The target is a bacterial DUF1330 domain-containing protein, possibly a single domain of it.

Target sequence: MSAYLIVEFTVKDPETYRERYAPIAGQTAKQHAGEVIAGNREFLHGDGSLTSGALVRFTDRETALRWYNSPEFQQLIDVRGVAMDARFSLLDGLPMRADDVRQPV

Starting nanobody, numbered sequentially along the chain: QVQLQESGGGLVQAGGSLRLSCAASGYDLSIGANGWYRQAPGKEREFVAAISSDGSTNYADSVKGRFTISRDNAKNTVYLQMNSLKPEDTAVYYCAAKDFWTNRYDYWGQGTQVTVSS

In silico complex, binder last:
Amino acid sequence: MSAYLIVEFTVKDPETYRERYAPIAGQTAKQHAGEVIAGNREFLHGDGSLTSGALVRFTDRETALRWYNSPEFQQLIDVRGVAMDARFSLLDGLPMRADDVRQPV
Amino acid sequence: QVQLQESGGGLVQAGGSLRLSCAASGYDLSIGANGWYRQAPGKEREFVAAISSDGSTNYADSVKGRFTISRDNAKNTVYLQMNSLKPEDTAVYYCAAKDFWTNRYDYWGQGTQVTVSS
């Protein structure tokens, strides 16, 4: 089942983000078949300290974790800390289950 | 360092053709959408054409049928073929690439001048 990464972040150092983090981090995610499927987040309510967000789809949870724990992504951890404050969380996709299908009378 | 470099601009008579190139370094153009924008003197920068990561294309109405965007992933280069050029196409043309995470055009070249004489 597809897995969905929620990335929330606020850029602290725009030059480090755009030049040293985002392109490289983006390439690592693409190499593991990650795809941004939603973004341009409008903040509606709650703690607004992380102002940007994106939803990234991976083939499954194992693939997403393989990417997250990969050497090529993990080597960016110090650059990421300079570039932004961030929260990464991972969700399983929910399939349409047989008990969700309308039953005949 | 991310760098986008346009080339292929110049002076051409109306009805002529030009092919613009945008070569990228430090950024893999295939991870997201790439686009061309243009800015005439005294005007705001305007959208011209875009190509998505899956190869789908989109054009401004003013250039549809005359301009074609394409990408060569092996050369990390995006192109704009401009045919049937009009004086109204005179502008500085900018290559742009989207940031994978924000889905916004955050990477820009320095531009190449296209001048179409009547």

Every structure here, and every gain, loss or tie in binding, is a computational estimate and not a measurement.

The first variant is I31→P, in the binder's CDR1, where isoleucine rests against target G26, Q27 and K30. Computed binding goes down sharply, and the starting design remains the running best. The model cannot place the variant reliably. Proline probably gives up the isoleucine's reach while also constraining the loop's backbone.

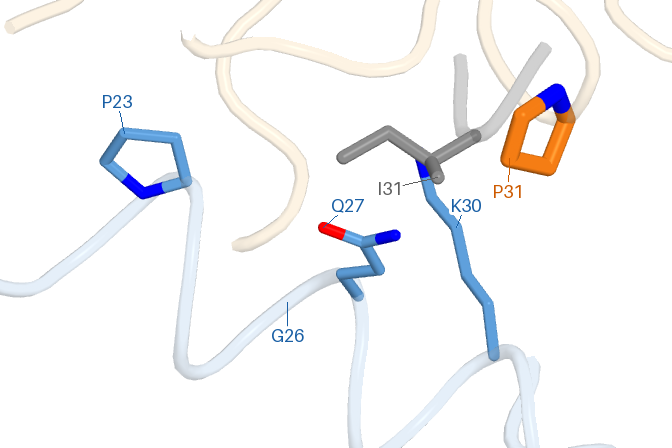
I31→P near target G26, Q27 and K30, with the old side chain in gray, the new one in orange and target residues in blue. In every panel, a dashed line is a polar contact in that particular model; the text goes by what most predictions agree on, which may be fewer bonds.

D106→L changes a CDR3 aspartate that makes a backbone hydrogen bond to target R18. This variant comes out ahead in the prediction and becomes the running best. Leucine lies against target Y17 and R18, although binder W101 loses its hydrogen bond to the target A22 backbone. A nonpolar side chain likely suits the tyrosine ring and the arginine's hydrocarbon stem.

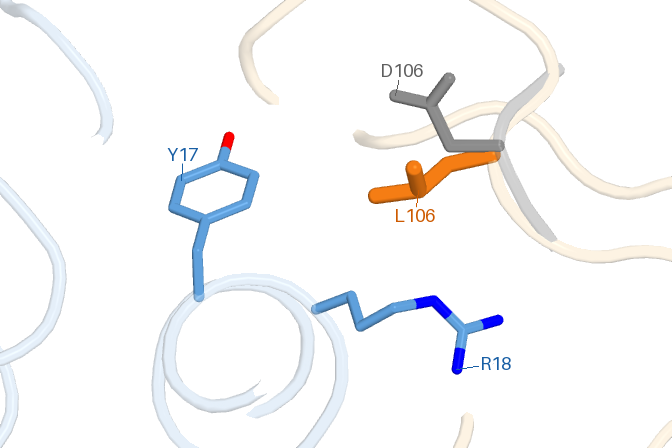
D106→L beside target Y17 and R18.

In CDR2, S53→A replaces a serine that only grazes target K30. Predicted binding is essentially unchanged, and serine stays. Alanine grazes the same lysine, so the hydroxyl seems to contribute little at this stage.

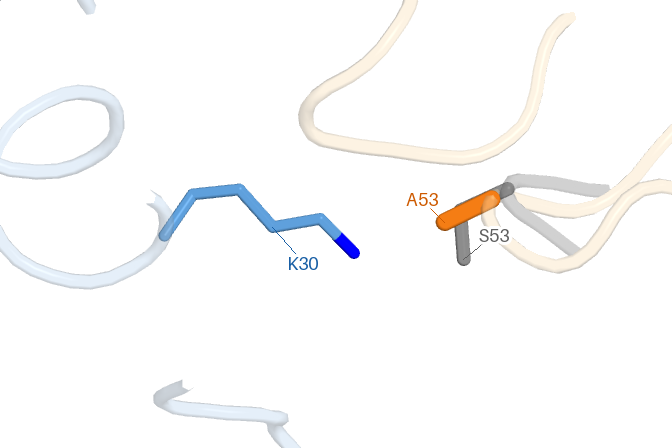
S53→A beside target K30.

Next is D28→H + S30→F + W101→V. The two CDR1 residues brush target Q27 and K30, respectively, while the CDR3 tryptophan covers target A22, A25, G26, A29, V56 and W67. By the model, the variant is far less likely to bind, and it is dropped. No dependable pose emerges. Valine may be too small for that largely nonpolar patch, but the other mutations could share the blame.

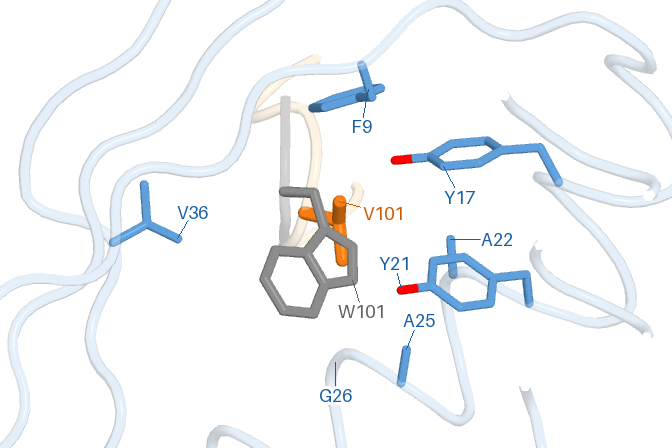
W101→V, laid onto the earlier design's pose, near target A22, A25 and G26.

I31→Y puts an aromatic ring in place of the isoleucine, which in the running best touches target G26 and K30. The mutation is predicted to destabilize the complex and is not kept. Tyrosine touches target Q27 and K30 but leaves G26, and binder W101 regains its hydrogen bond. Isoleucine may simply fit better against the patch of helix that the glycine leaves exposed.

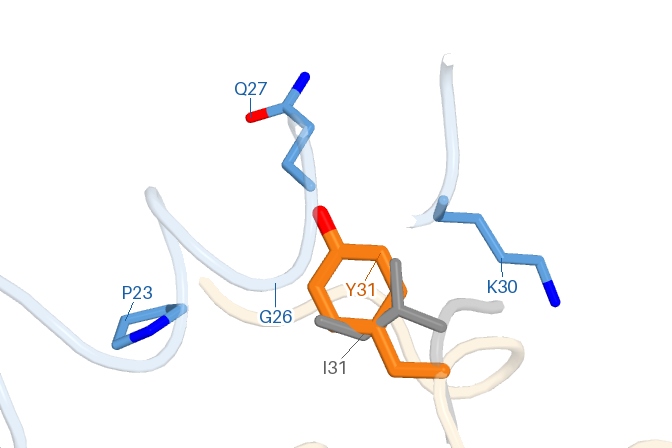
I31→Y near target G26, Q27 and K30.

D28→N + D99→G + Y107→F alters a glancing contact with target Q27 and two CDR3 contacts. D99 lies against target Y17 and hydrogen-bonds to it, while Y107 lies against target R18 and hydrogen-bonds to its backbone. The variant falls far behind in the prediction and is set aside. Its pose is uncertain. Removing the carboxylate and the hydroxyl plausibly costs those hydrogen bonds, though the effects cannot be separated.

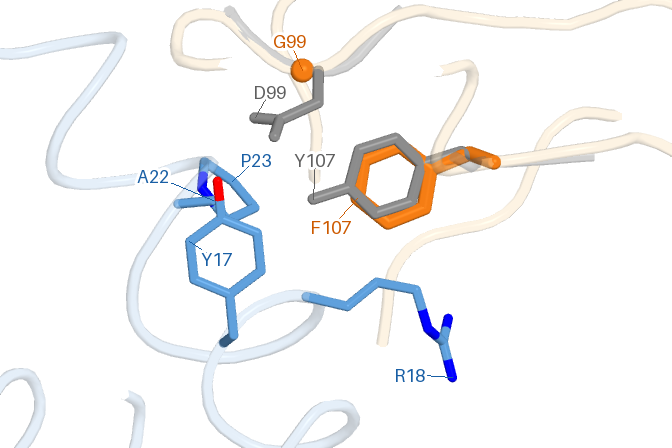
Y107→F and D99→G near target Y17 and R18.

In Y27→F + N103→Q, the CDR1 tyrosine sits on target P23, and the CDR3 asparagine has no lasting contact. Computed binding goes up, and both mutations join the running best. Phenylalanine keeps the proline contact, glutamine reaches target V36, and binder W101 again bonds to the A22 backbone. The hydroxyl at 27 looks dispensable and the added length at 103 may help, but neither is tested alone.

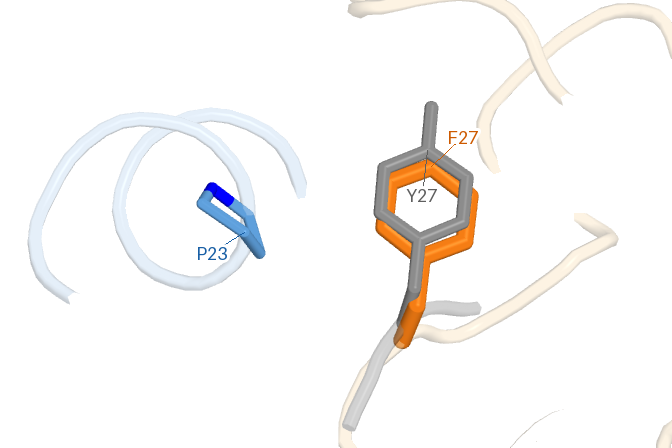
Y27→F beside target P23.

D28→S + I31→T + S53→P follows. In the running best, D28 skims target Q27, I31 touches target G26, Q27 and K30, and S53 now hydrogen-bonds to K30. The model finds this variant less likely to bind, so it is discarded. Serine 28 has no regular partner, threonine loses target G26, and proline cannot make the hydrogen bond. The lost glycine contact echoes I31→Y, though any of these changes could matter.

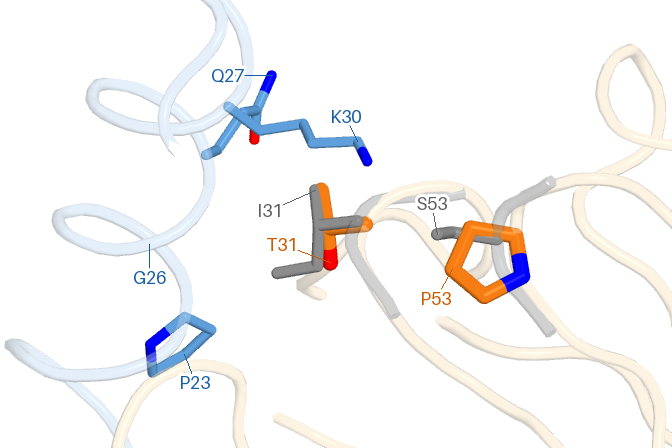
I31→T and S53→P near target G26, Q27 and K30.

D99→S shortens the binder aspartate that touches and hydrogen-bonds to target Y17. Computed binding drops steeply, and aspartate is retained. The model finds no convincing arrangement of the pair. This single mutation shows that the prediction depends on D99, probably because its carboxylate has the reach and geometry to accept a hydrogen bond from the tyrosine.

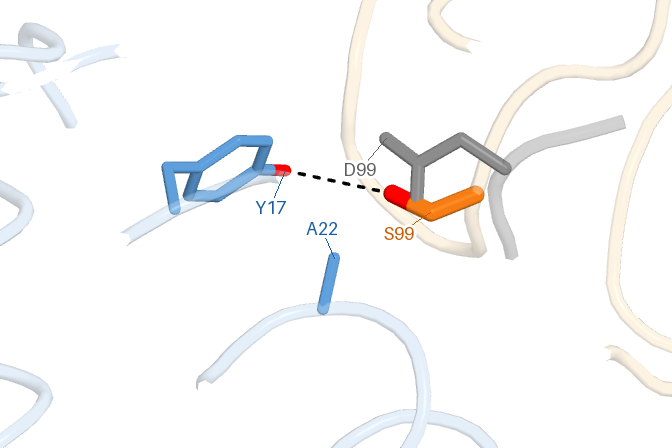
D99→S near target Y17 and A22.

G26→L + D54→G + W101→F spans all three binder loops. Binder G26 hardly meets target P23, D54 has no consistent contact, and W101 covers target A22, A25, G26, A29 and W67, with a hydrogen bond to the A22 backbone. The combination is predicted to stabilize the complex and becomes the running best.

Positions 26 and 54 still make little or no contact, while F101 settles on target A25 and V56 without the hydrogen bond. Binder F100 gains target V56 and leaves K30, and binder Q1 meets target E19. The smaller ring may let the neighboring phenylalanines sit together more snugly, but no one mutation can be credited.

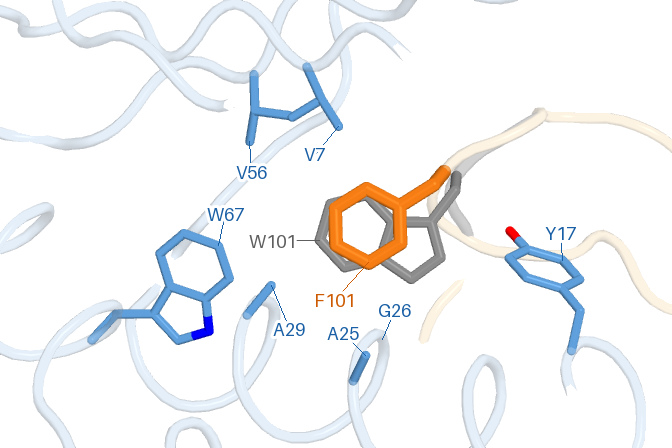
W101→F near target A25, A29, V56 and W67.

G54→R places a long, positive side chain at a CDR2 position with no stable target contact. The prediction is about level, so glycine stays. Arginine forms a salt bridge with target E35 but also approaches target R57. The attraction and repulsion may roughly cancel.

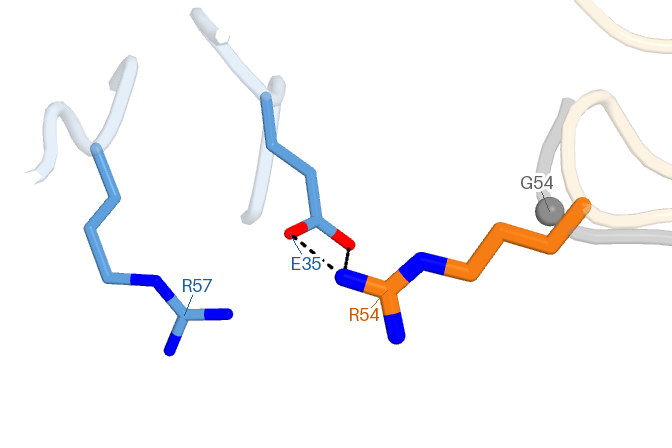
G54→R near target E35 and R57.

Y107→P replaces the binder tyrosine that lies along target R18 and bonds to its backbone. This variant comes out far behind in the prediction and is not adopted. With no trustworthy pose, the cause is an inference: proline lacks both the aromatic ring and the hydroxyl, and it may distort the end of CDR3.

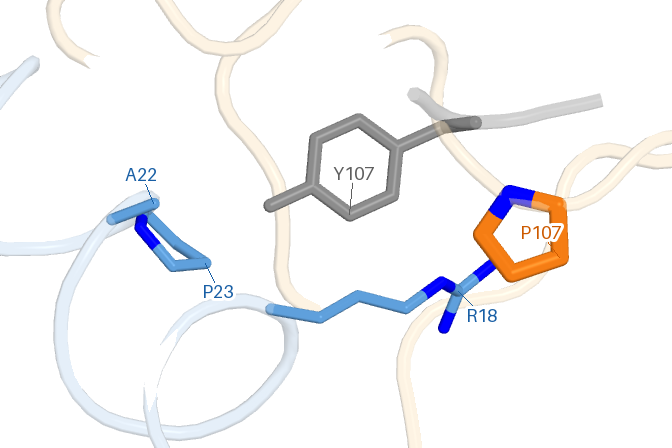
Y107→P, laid onto the earlier design's pose, near target R18, A22 and P23.

In D28→N + D99→S + L106→G, D28 by now hydrogen-bonds to target Q27, D99 bonds to target Y17, and L106 leans on Y17 and R18. The set is predicted to destabilize the complex greatly, leaving the running best in place. No pose is well supported. D99→S already had such an effect alone, so little is learned about the other two mutations.

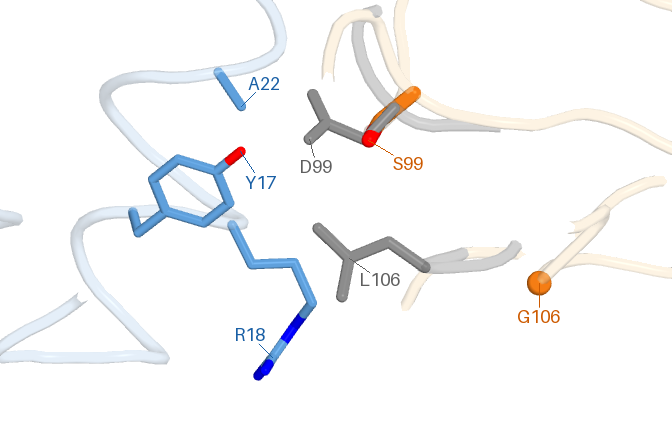
D99→S and L106→G near target Y17 and R18.

F27→L + F101→W exchanges the ring on target P23 and the ring on target A25 and V56. Computed binding holds about steady, and both phenylalanines remain. Leucine still touches the proline. Tryptophan spreads over target A22, A25, G26, A29 and W67, while binder F100 loses target G34 and V56. Gains at 101 may be offset at 100, and either aromatic seems workable at 101.

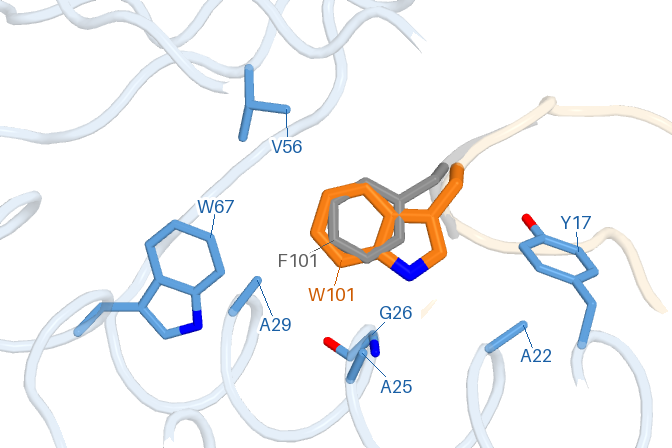
F101→W near target A22, A25, G26, A29 and W67.

D99→M + F100→Y changes the partner of target Y17 and the ring that touches target G26, A29, G34, V36 and V56. The model rates binding far less likely, and neither mutation is kept. The placement is unreliable. Losing the carboxylate could be enough, so a hydroxyl at 100 cannot be judged separately.

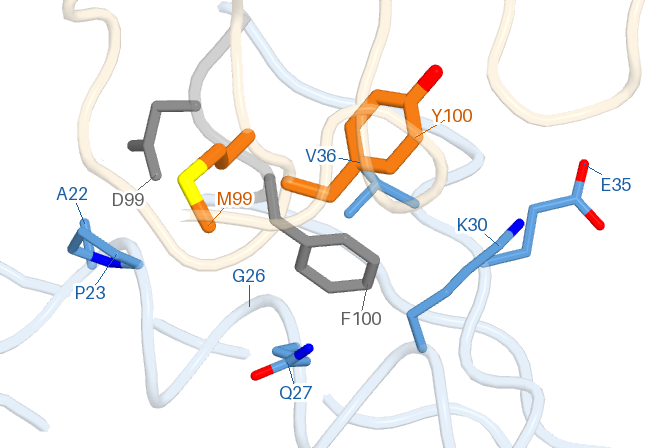
F100→Y and D99→M, laid onto the earlier design's pose, near target A22, G26 and V36.

F100→L + Y107→L substitutes leucine for the ring on the patch around target V36 and the ring beside target R18. Computed binding goes down heavily, and the running best stands. Again the model settles on no pose. Leucine offers less flat surface and no side-chain hydrogen bond, but which site matters more is unresolved.

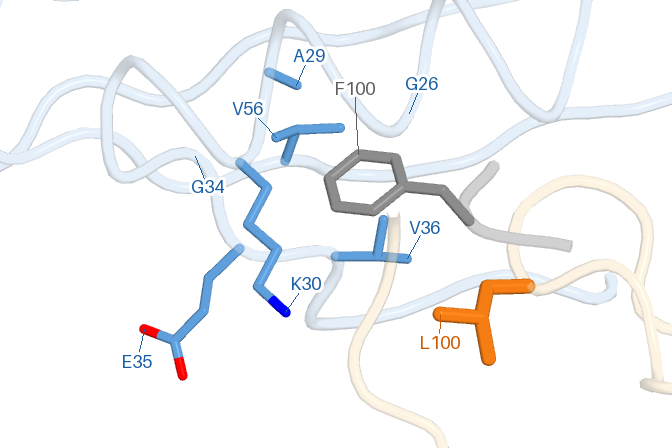
F100→L near target G26, A29, G34, V36 and V56.

The best design overall carries G26→L + Y27→F + D54→G + W101→F + N103→Q + D106→L. It comes out far ahead of the start in the prediction, with a confidently modelled interface.

Final sequence: QVQLQESGGGLVQAGGSLRLSCAASLFDLSIGANGWYRQAPGKEREFVAAISSGGSTNYADSVKGRFTISRDNAKNTVYLQMNSLKPEDTAVYYCAAKDFFTQRYLYWGQGTQVTVSS

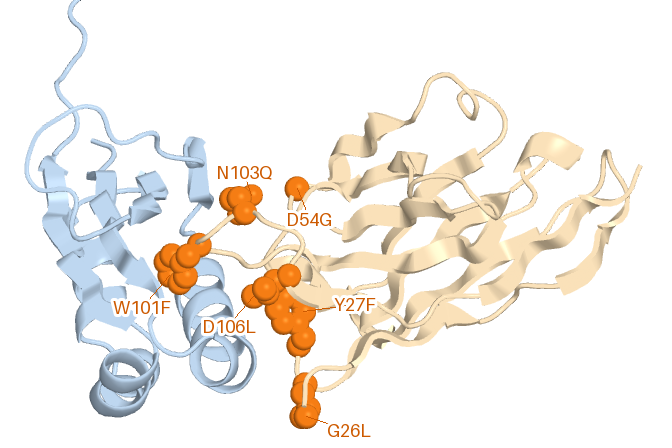
The final complex, with the target in pale blue, the binder in pale orange and side chains that differ from the start as orange spheres.

For this target, the predictions favor a CDR3 that combines specific hydrogen bonds with nonpolar packing. Around target Y17 and R18, they favor aspartate at binder position 99, leucine at 106 and tyrosine at 107. On the patch formed by target A25, G26, A29, V36 and V56, they favor phenylalanine at 100 and phenylalanine or tryptophan at 101, though the evidence there comes from combined mutations. Binder Q103 adds a contact with target V36.

In CDR1, the predictions favor isoleucine at 31 against target G26, Q27 and K30, and a hydrophobic side chain at 27 on target P23. CDR2 positions 53 and 54 look more tolerant, and a new salt bridge there brings no predicted gain with a like charge nearby. The changes to avoid are replacing D99, putting proline at 31 or 107, putting tyrosine at 31 and, less certainly, trading the CDR3 aromatic rings for smaller aliphatic side chains.